The target was a single-strand binding protein, a member of a family that coats exposed single-stranded DNA. The binding site lay across its β-strands and adjoining loops, where exposed aromatic side chains sat among polar and charged ones.

Target sequence: MEITGKLLKKSEIRQPSETFTVQEFYLDCSRYDQITGQKRENILKFQVTGSKIDTVLSKVNNGDLVNVFFNVKGRFWEKETEGEVKKGHSQSLDAWRIDIKQPSNGETIEYEDDDLPF

The starting design was a helical minibinder of 86 residues: SNLSVKEAIALMEKEMYKIFDEYAKRMKKKKEKGMSDEEFEDALSDVYNEMMSIFDFFKEEVKKDPKNAEKLVKMYVKYLEQVVNQ

Modelled complex:
Amino acid sequence: MEITGKLLKKSEIRQPSETFTVQEFYLDCSRYDQITGQKRENILKFQVTGSKIDTVLSKVNNGDLVNVFFNVKGRFWEKETEGEVKKGHSQSLDAWRIDIKQPSNGETIEYEDDDLPF
Amino acid sequence: SNLSVKEAIALMEKEMYKIFDEYAKRMKKKKEKGMSDEEFEDALSDVYNEMMSIFDFFKEEVKKDPKNAEKLVKMYVKYLEQVVNQ
């Protein structure tokens, strides 16, 4: 699957084990109504794992207009402890390629660093 | 038994990394017996994603019920053990 948007921010690279690294990023895929100019917000969180971090994400900067190629993964989980059952759902957007369509050239992004989770 | 919300979240993250690292070492041994690089990376990613989904659930539970933060952290750890043993 692929989607075009503006890169907002990359997380620090996390390394939970010797053999596993992960980096996350937010992509602004918001659209504007052509008649009213009203923003339809759509901010997506992607992840990149392993060696792909260097080849996919290292060259991309905040504010770049990019095309992101990704897979979607999702699964239910159910766990029980002390007779109490909890259920949930896991979903991720796993990026495997990013093409820079237009470099930022110092353009200001709409979101401030303190508005973002990471 | 008086963990702050911030301390509880930090402890959950520490325990998640510990348990994930132990799992990753076991999966490395399985990879040496004929698992492909792709299968290995997929297995680690799937477990990480599940651990993070459960983390987000318990992070919200701790914020809602800070008096039970220590109990919630212990429940999180038990859930992670189920993730890596399934």
């Amino acid at each position: 699957m692929e989607i075009t948007g503006k890169l907002l921010k990359k997380s620090e690279i996390r390394q939970p084990s010797e053999t596993f690294t992960v980096q996350e990023f937010y992509l602004d895929c918001s659209r504007y109504d052509q008649i009213t100019g009203q923003k339809r917000e759509n901010i997506l969180k992607f992840q990149v794992t392993g060696s792909k971090i260097d080849t996919v994400l290292s060259k991309v900067n905040n504010g770049d207009l990019v095309n992101v190629f990704f897979n979607v993964k999702g699964r239910f989980w159910e766990k029980e402890t002390e007779g109490e059952v909890k259920k949930g759902h896991s979903q991720s957007l796993d990026a495997w390629r990013i093409d820079i369509k237009q470099p930022s050239n110092g353009e200001t992004i709409e979101y401030e660093d303190d508005d973002l989770p990471f | 038994s008086n963990l702050s919300v911030k301390e509880a979240i930090a402890l959950m993250e520490k325990e998640m990394y510990k348990i994930f690292d132990e799992y990753a070492k076991r999966m490395k041994k399985k990879k040496e017996k004929g698992m492909s690089d792709e299968e290995f990376e997929d297995a680690l990613s799937d477990v990480y994603n599940e651990m993070m989904s459960i983390f987000d659930f318990f992070k919200e539970e701790v914020k809602k019920d800070p008096k039970n933060a220590e109990k919630l952290v212990k429940m999180y750890v038990k859930y992670l053990e189920q993730v890596v043993n399934q």

All structures and effects on binding described here were computed, not measured. Each mutant was made from the working design, the best one up to that point, and mutated positions always belong to the binder.

Phe20→Thr + Asp46→Ser replaced a helix 1 ring that rested against target Pro16, Ser17 and Phe20, and a helix 2 carboxylate that paired with target Lys73 and touched Arg75. By the model, the mutant was far less likely to bind. It could not be placed reliably on the target, possibly because it had lost both a hydrophobic anchor and a charge pair.

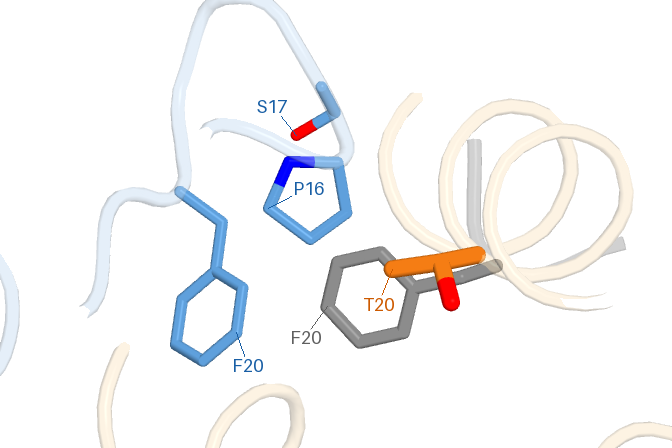
Binder Phe20→Thr, with the old side chain in gray, the new one in orange, and target Pro16, Ser17 and Phe20 in blue. These views use one predicted model apiece and draw its polar contacts as dashes; the text follows the consensus of the predictions, so the two can differ.

Glu50→Ile altered a helix 2 residue that lay against target Trp77 and formed a salt bridge with Lys79. This was predicted to destabilize the complex greatly. Isoleucine still touched Trp77, which pointed to the lost salt bridge as the cause.

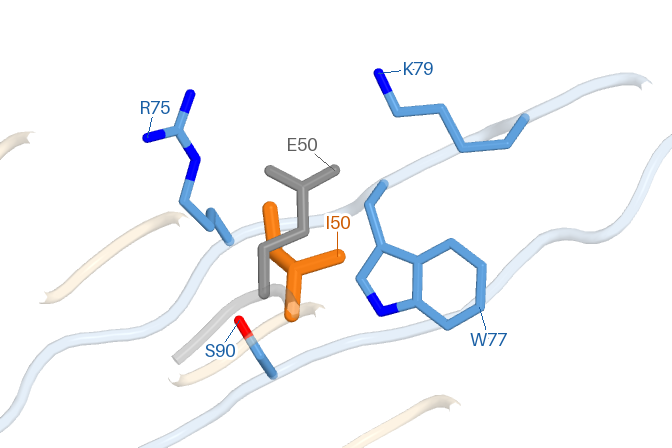
Glu50→Ile near target Arg75, Trp77, Lys79 and Ser90.

In Tyr17→Ser + Ala24→Glu + Asn49→Lys, the tyrosine had covered target Pro16, the alanine had grazed Ser17 and Thr19, and the asparagine had hydrogen-bonded to Gln47 and Ser92. Predicted binding was weaker. The serine hardly reached Pro16, while the lysine paired with target Asp94 but approached the like-charged Lys73. These costs and the lost asparagine bonds may have outweighed the glutamate's new hydrogen bonds to target Ser17, Glu18 and Thr19.

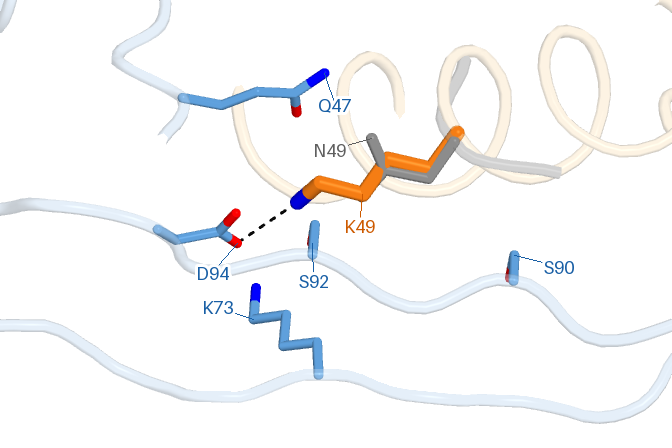
Asn49→Lys near target Gln47, Lys73, Ser92 and Asp94.

Lys71→Asn changed a helix 3 residue with no lasting target contact. Predicted binding was essentially unchanged, probably because asparagine also stayed clear of the interface, and the mutation was not kept.

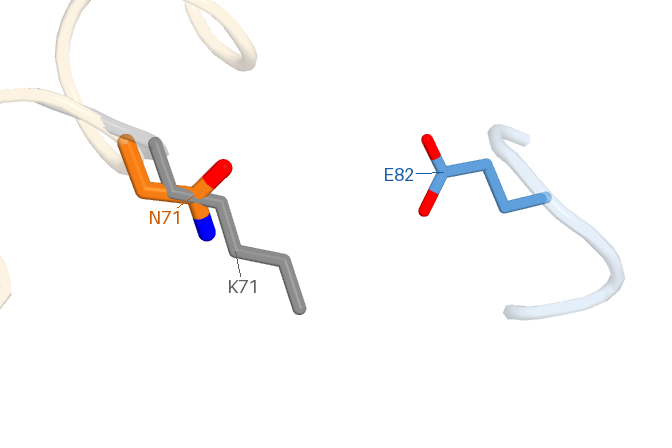
Lys71→Asn, shown with target Glu82.

Phe57→Gln + Tyr76→Phe replaced a helix 2 ring lying on target Trp77 and Lys86, and a helix 3 residue outside the interface. The pair was predicted to stabilize the complex and entered the working design. Glutamine retained the Trp77 contact and hydrogen-bonded to the target Lys87 backbone, while binder Phe58 and Glu61 gained packing and a salt bridge, respectively, with target Lys86. Removing the ring may have made room for these neighbours, although Tyr76→Phe could also have contributed.

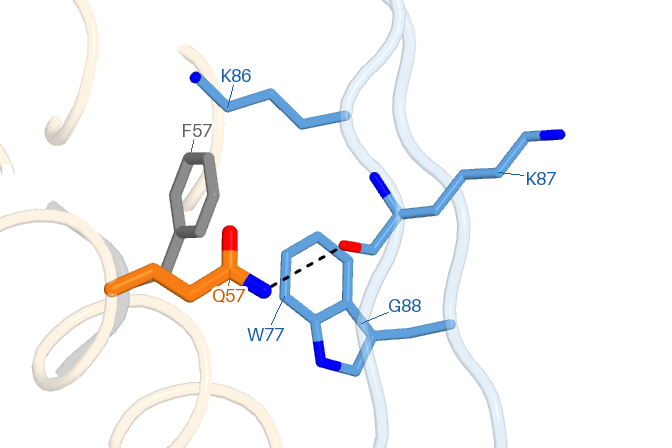
Phe57→Gln near target Trp77, Lys86 and Lys87.

Asp42→Pro + Asn49→Met, both in helix 2, removed an aspartate that just reached target Lys73 and the amide bonded to Gln47 and Ser92. The mutant was predicted to bind more weakly. Methionine touched Ser92 without either hydrogen bond, and proline, still only brushing Lys73, may have strained the helix.

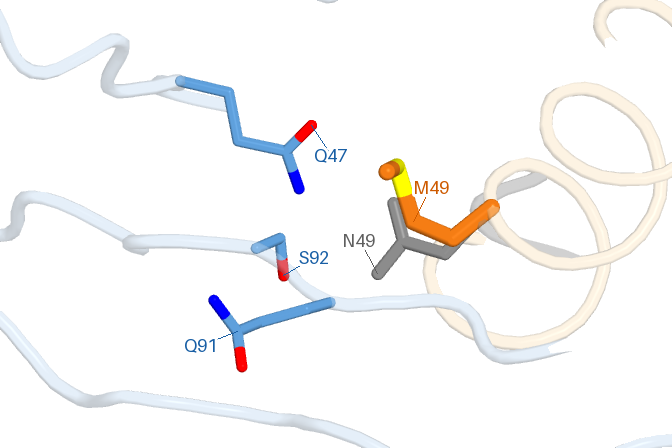
Asn49→Met near target Gln47, Gln91 and Ser92.

Glu50→Ile + Gln57→Phe changed the partners of target Lys79 and the Lys87 backbone, both of which also touched Trp77. A large destabilization was predicted. Isoleucine lay against target Arg75 and Trp77, and phenylalanine against Lys86, which binder Phe58 and Glu61 no longer engaged. The missing Lys79 salt bridge probably mattered again.

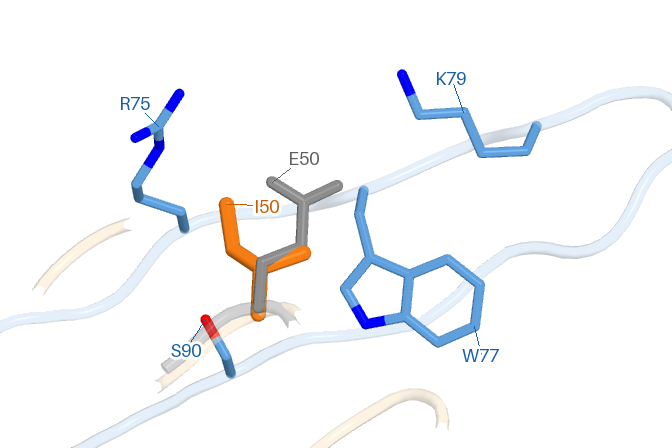
Glu50→Ile beside target Arg75, Trp77 and Lys79.

Ala24→Glu + Glu50→Gly + Ser53→Lys altered the alanine near target Ser17 and Thr19, the glutamate paired with Lys79, and a serine hydrogen-bonded to Trp77 and the His89 backbone. The model made binding much less likely. Binder Glu24 again bonded to the target loop, but Gly50 and Lys53 scarcely reached the strands and Gln57 lost its contacts. Loop contacts apparently could not replace the hold around target Trp77.

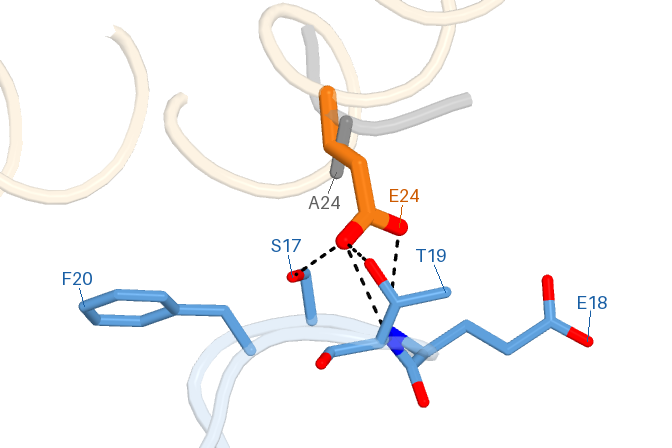
Ala24→Glu near target Ser17, Glu18 and Thr19.

Tyr17→Phe removed the hydroxyl from the helix 1 ring on target Pro16. The mutant was predicted to bind about as tightly and was set aside. Phenylalanine made the same contact, suggesting that the hydroxyl was dispensable.

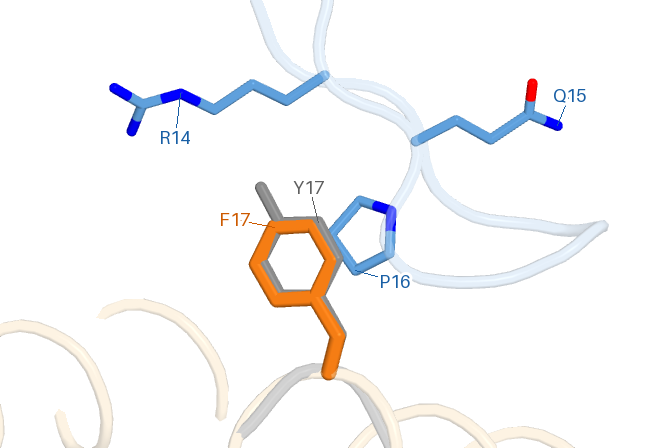
Tyr17→Phe near target Arg14, Gln15 and Pro16.

Phe40→Tyr added a hydroxyl to the helix 2 ring against target Thr19. Modelled stability hardly moved, and the working design stood. Tyrosine hydrogen-bonded to Thr19, perhaps gaining little over bonding to water, while binder Gln86 lost its bond to target Lys79.

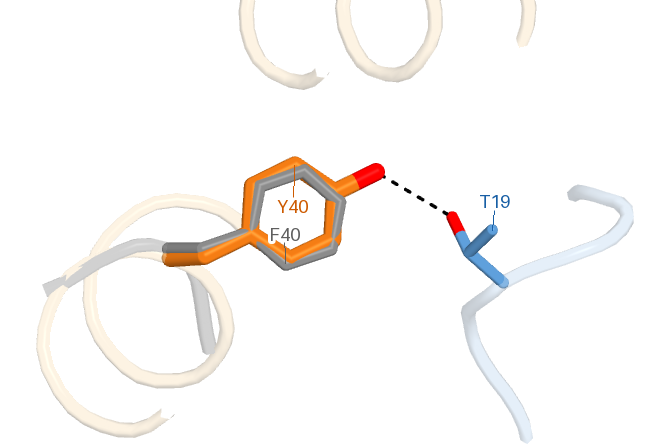
Phe40→Tyr beside target Thr19.

Ser53→Glu + Gln82→Tyr replaced the serine bonded to target Trp77 and His89, and a helix 3 amide bonded to target Thr81 and the Glu80 backbone. Much weaker binding was predicted. Glutamate touched target Trp77 and Ser90, and tyrosine touched Lys79 and Glu80, but neither kept the hydrogen bonds, a likely source of the penalty.

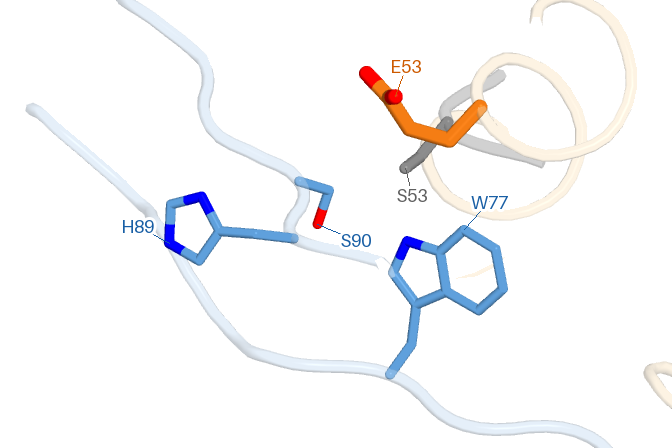
Ser53→Glu near target Trp77, His89 and Ser90.

Asp21→Tyr enlarged a helix 1 residue resting on target Ser17. By the model, this mutant was less likely to bind. Tyrosine kept that contact, and although binder Met75 parted from target Glu84, the contacts offered no clear explanation.

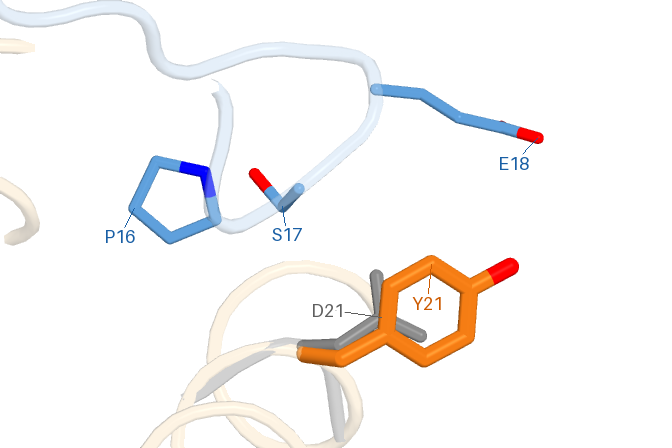
Asp21→Tyr near target Pro16, Ser17 and Glu18.

Gln57→Gly + Tyr79→Lys removed the glutamine at target Trp77 and Lys87, and a helix 3 ring that contacted target Lys79, Glu80, Thr81 and Lys86 and bonded to the Glu84 backbone. Binding became far less likely in the model, and no dependable arrangement of the complex emerged. Glycine may have loosened helix 2, and the new lysine may have been repelled by those of the target.

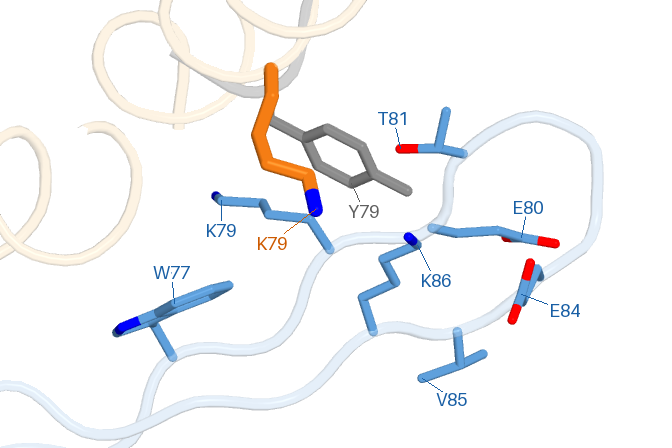
Binder Tyr79→Lys, shown with target Trp77, Lys79, Thr81 and Lys86.

Phe20→Asp + Gln57→Thr + Tyr79→His changed the same two residues along with the ring on target Pro16, Ser17 and Phe20. Together they were predicted to destabilize the complex severely. Aspartate reached only Pro16, threonine nearly lost Trp77, and histidine touched target Lys79 and Lys86 and bonded to Thr81. Reduced packing on both target aromatics was a plausible cause.

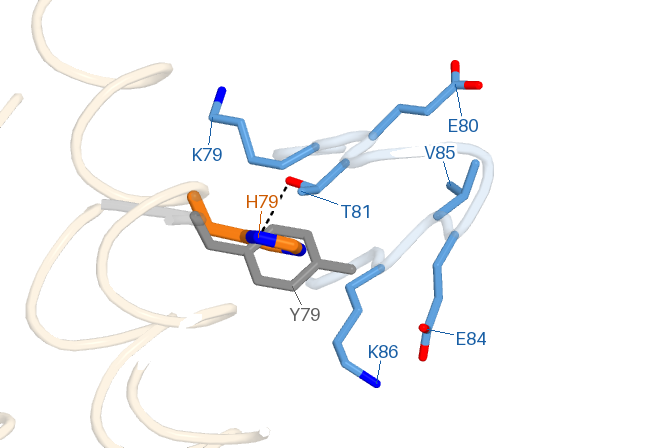
Tyr79→His near target Lys79, Thr81 and Lys86.

Ser45→Ile replaced a small helix 2 residue touching target Phe20. The mutant was predicted to bind more tightly and became the working design. Isoleucine spanned target Phe20, Thr49 and Lys73, probably burying surface that serine had left open, and binder Glu41 gained a salt bridge with target Lys52.

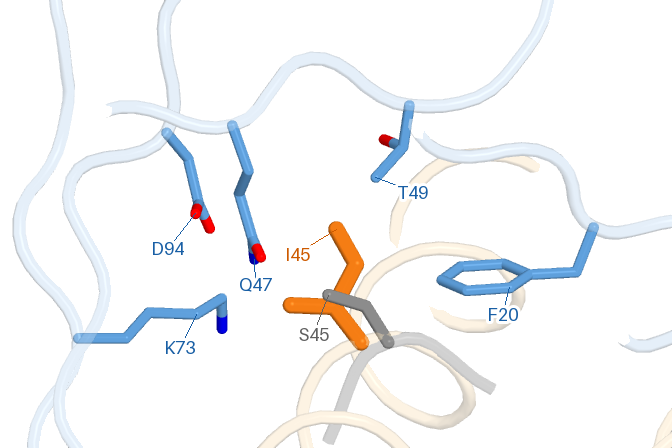
Ser45→Ile near target Phe20, Thr49 and Lys73.

Val47→Thr + Phe55→Tyr + Tyr79→Ile altered two helix 2 residues lacking persistent target contacts and the ring lying among target Lys79, Glu80, Thr81, Glu84 and Lys86. The combination was predicted to stabilize the complex and was carried forward. Isoleucine kept the contacts with Lys79, Thr81 and Lys86, and binder Met75 reached target Thr81, though binder Phe40 and Glu41 lost contacts. An aliphatic side chain apparently sufficed at position 79, but the gain could not be assigned to any one mutation.

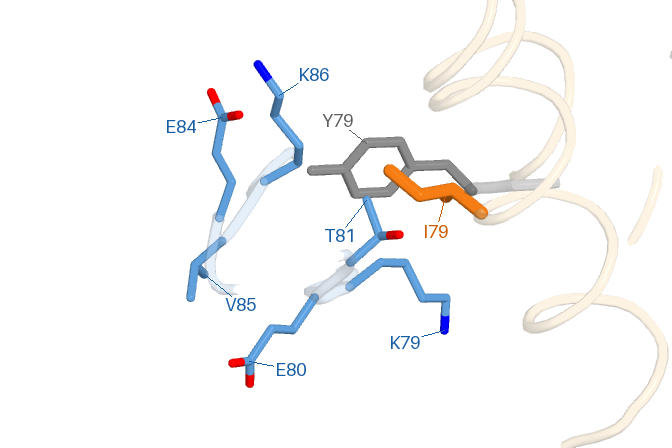
Tyr79→Ile near target Lys79, Thr81 and Lys86.

Lys78→Arg exchanged the helix 3 residue paired with target Glu82. It was neutral for predicted binding and was not adopted. Arginine formed the same salt bridge, so either positive side chain seemed adequate.

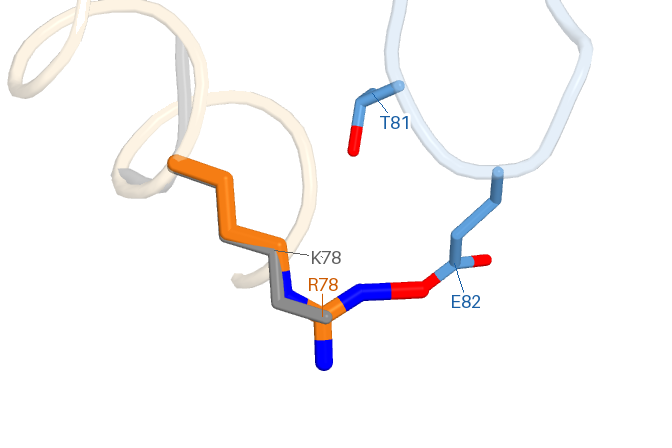
Lys78→Arg near target Thr81 and Glu82.

Tyr48→Trp + Gln57→Ile replaced a helix 2 ring on target Pro16, Phe20 and Val22, and the glutamine at Trp77 and Lys87. The model found binding about equally likely, so the working design was retained. Tryptophan additionally reached target Arg14, while isoleucine kept Trp77 but lacked the backbone bond. The mutations may each have been neutral or may have offset one another.

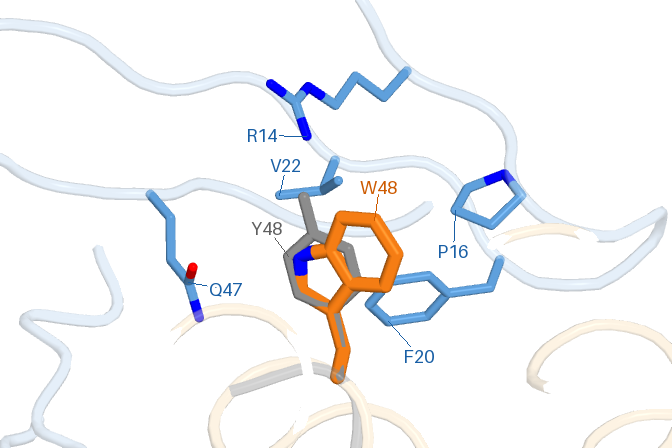
Tyr48→Trp near target Arg14, Pro16, Phe20 and Val22.

The best design carried Ser45→Ile + Val47→Thr + Phe55→Tyr + Phe57→Gln + Tyr76→Phe + Tyr79→Ile. It had a confidently modelled interface and was predicted to bind far more tightly than the starting design.

Final sequence: SNLSVKEAIALMEKEMYKIFDEYAKRMKKKKEKGMSDEEFEDALIDTYNEMMSIYDQFKEEVKKDPKNAEKLVKMFVKILEQVVNQ

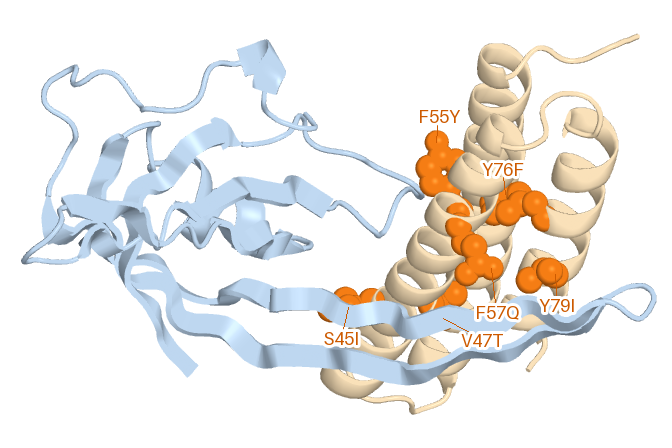
The final complex, with the target in pale blue, the binder in pale orange and side chains that differ from the start as orange spheres.

Overall, the predictions favored hydrophobic cover around target Pro16 and Phe20, supplied by aromatics at binder positions 17, 20 and 48 and isoleucine at 45. Along the strands they favored specific polar partners: binder Asn49 for target Gln47 and Ser92, the small Ser53 for target Trp77 and His89, and, most clearly, Glu50 for target Lys79. Glutamine at binder position 57 and isoleucine at 79 belonged to favored combinations, aspartate was preferred to tyrosine at 21, and lysine or arginine served at 78. The predictions disfavored removing the charge at 50. They also disfavored, though only in combined mutants, small polar residues at 17 or 20, proline at 42, longer side chains at 49 or 53, glycine at 57, lysine at 79 and tyrosine at 82.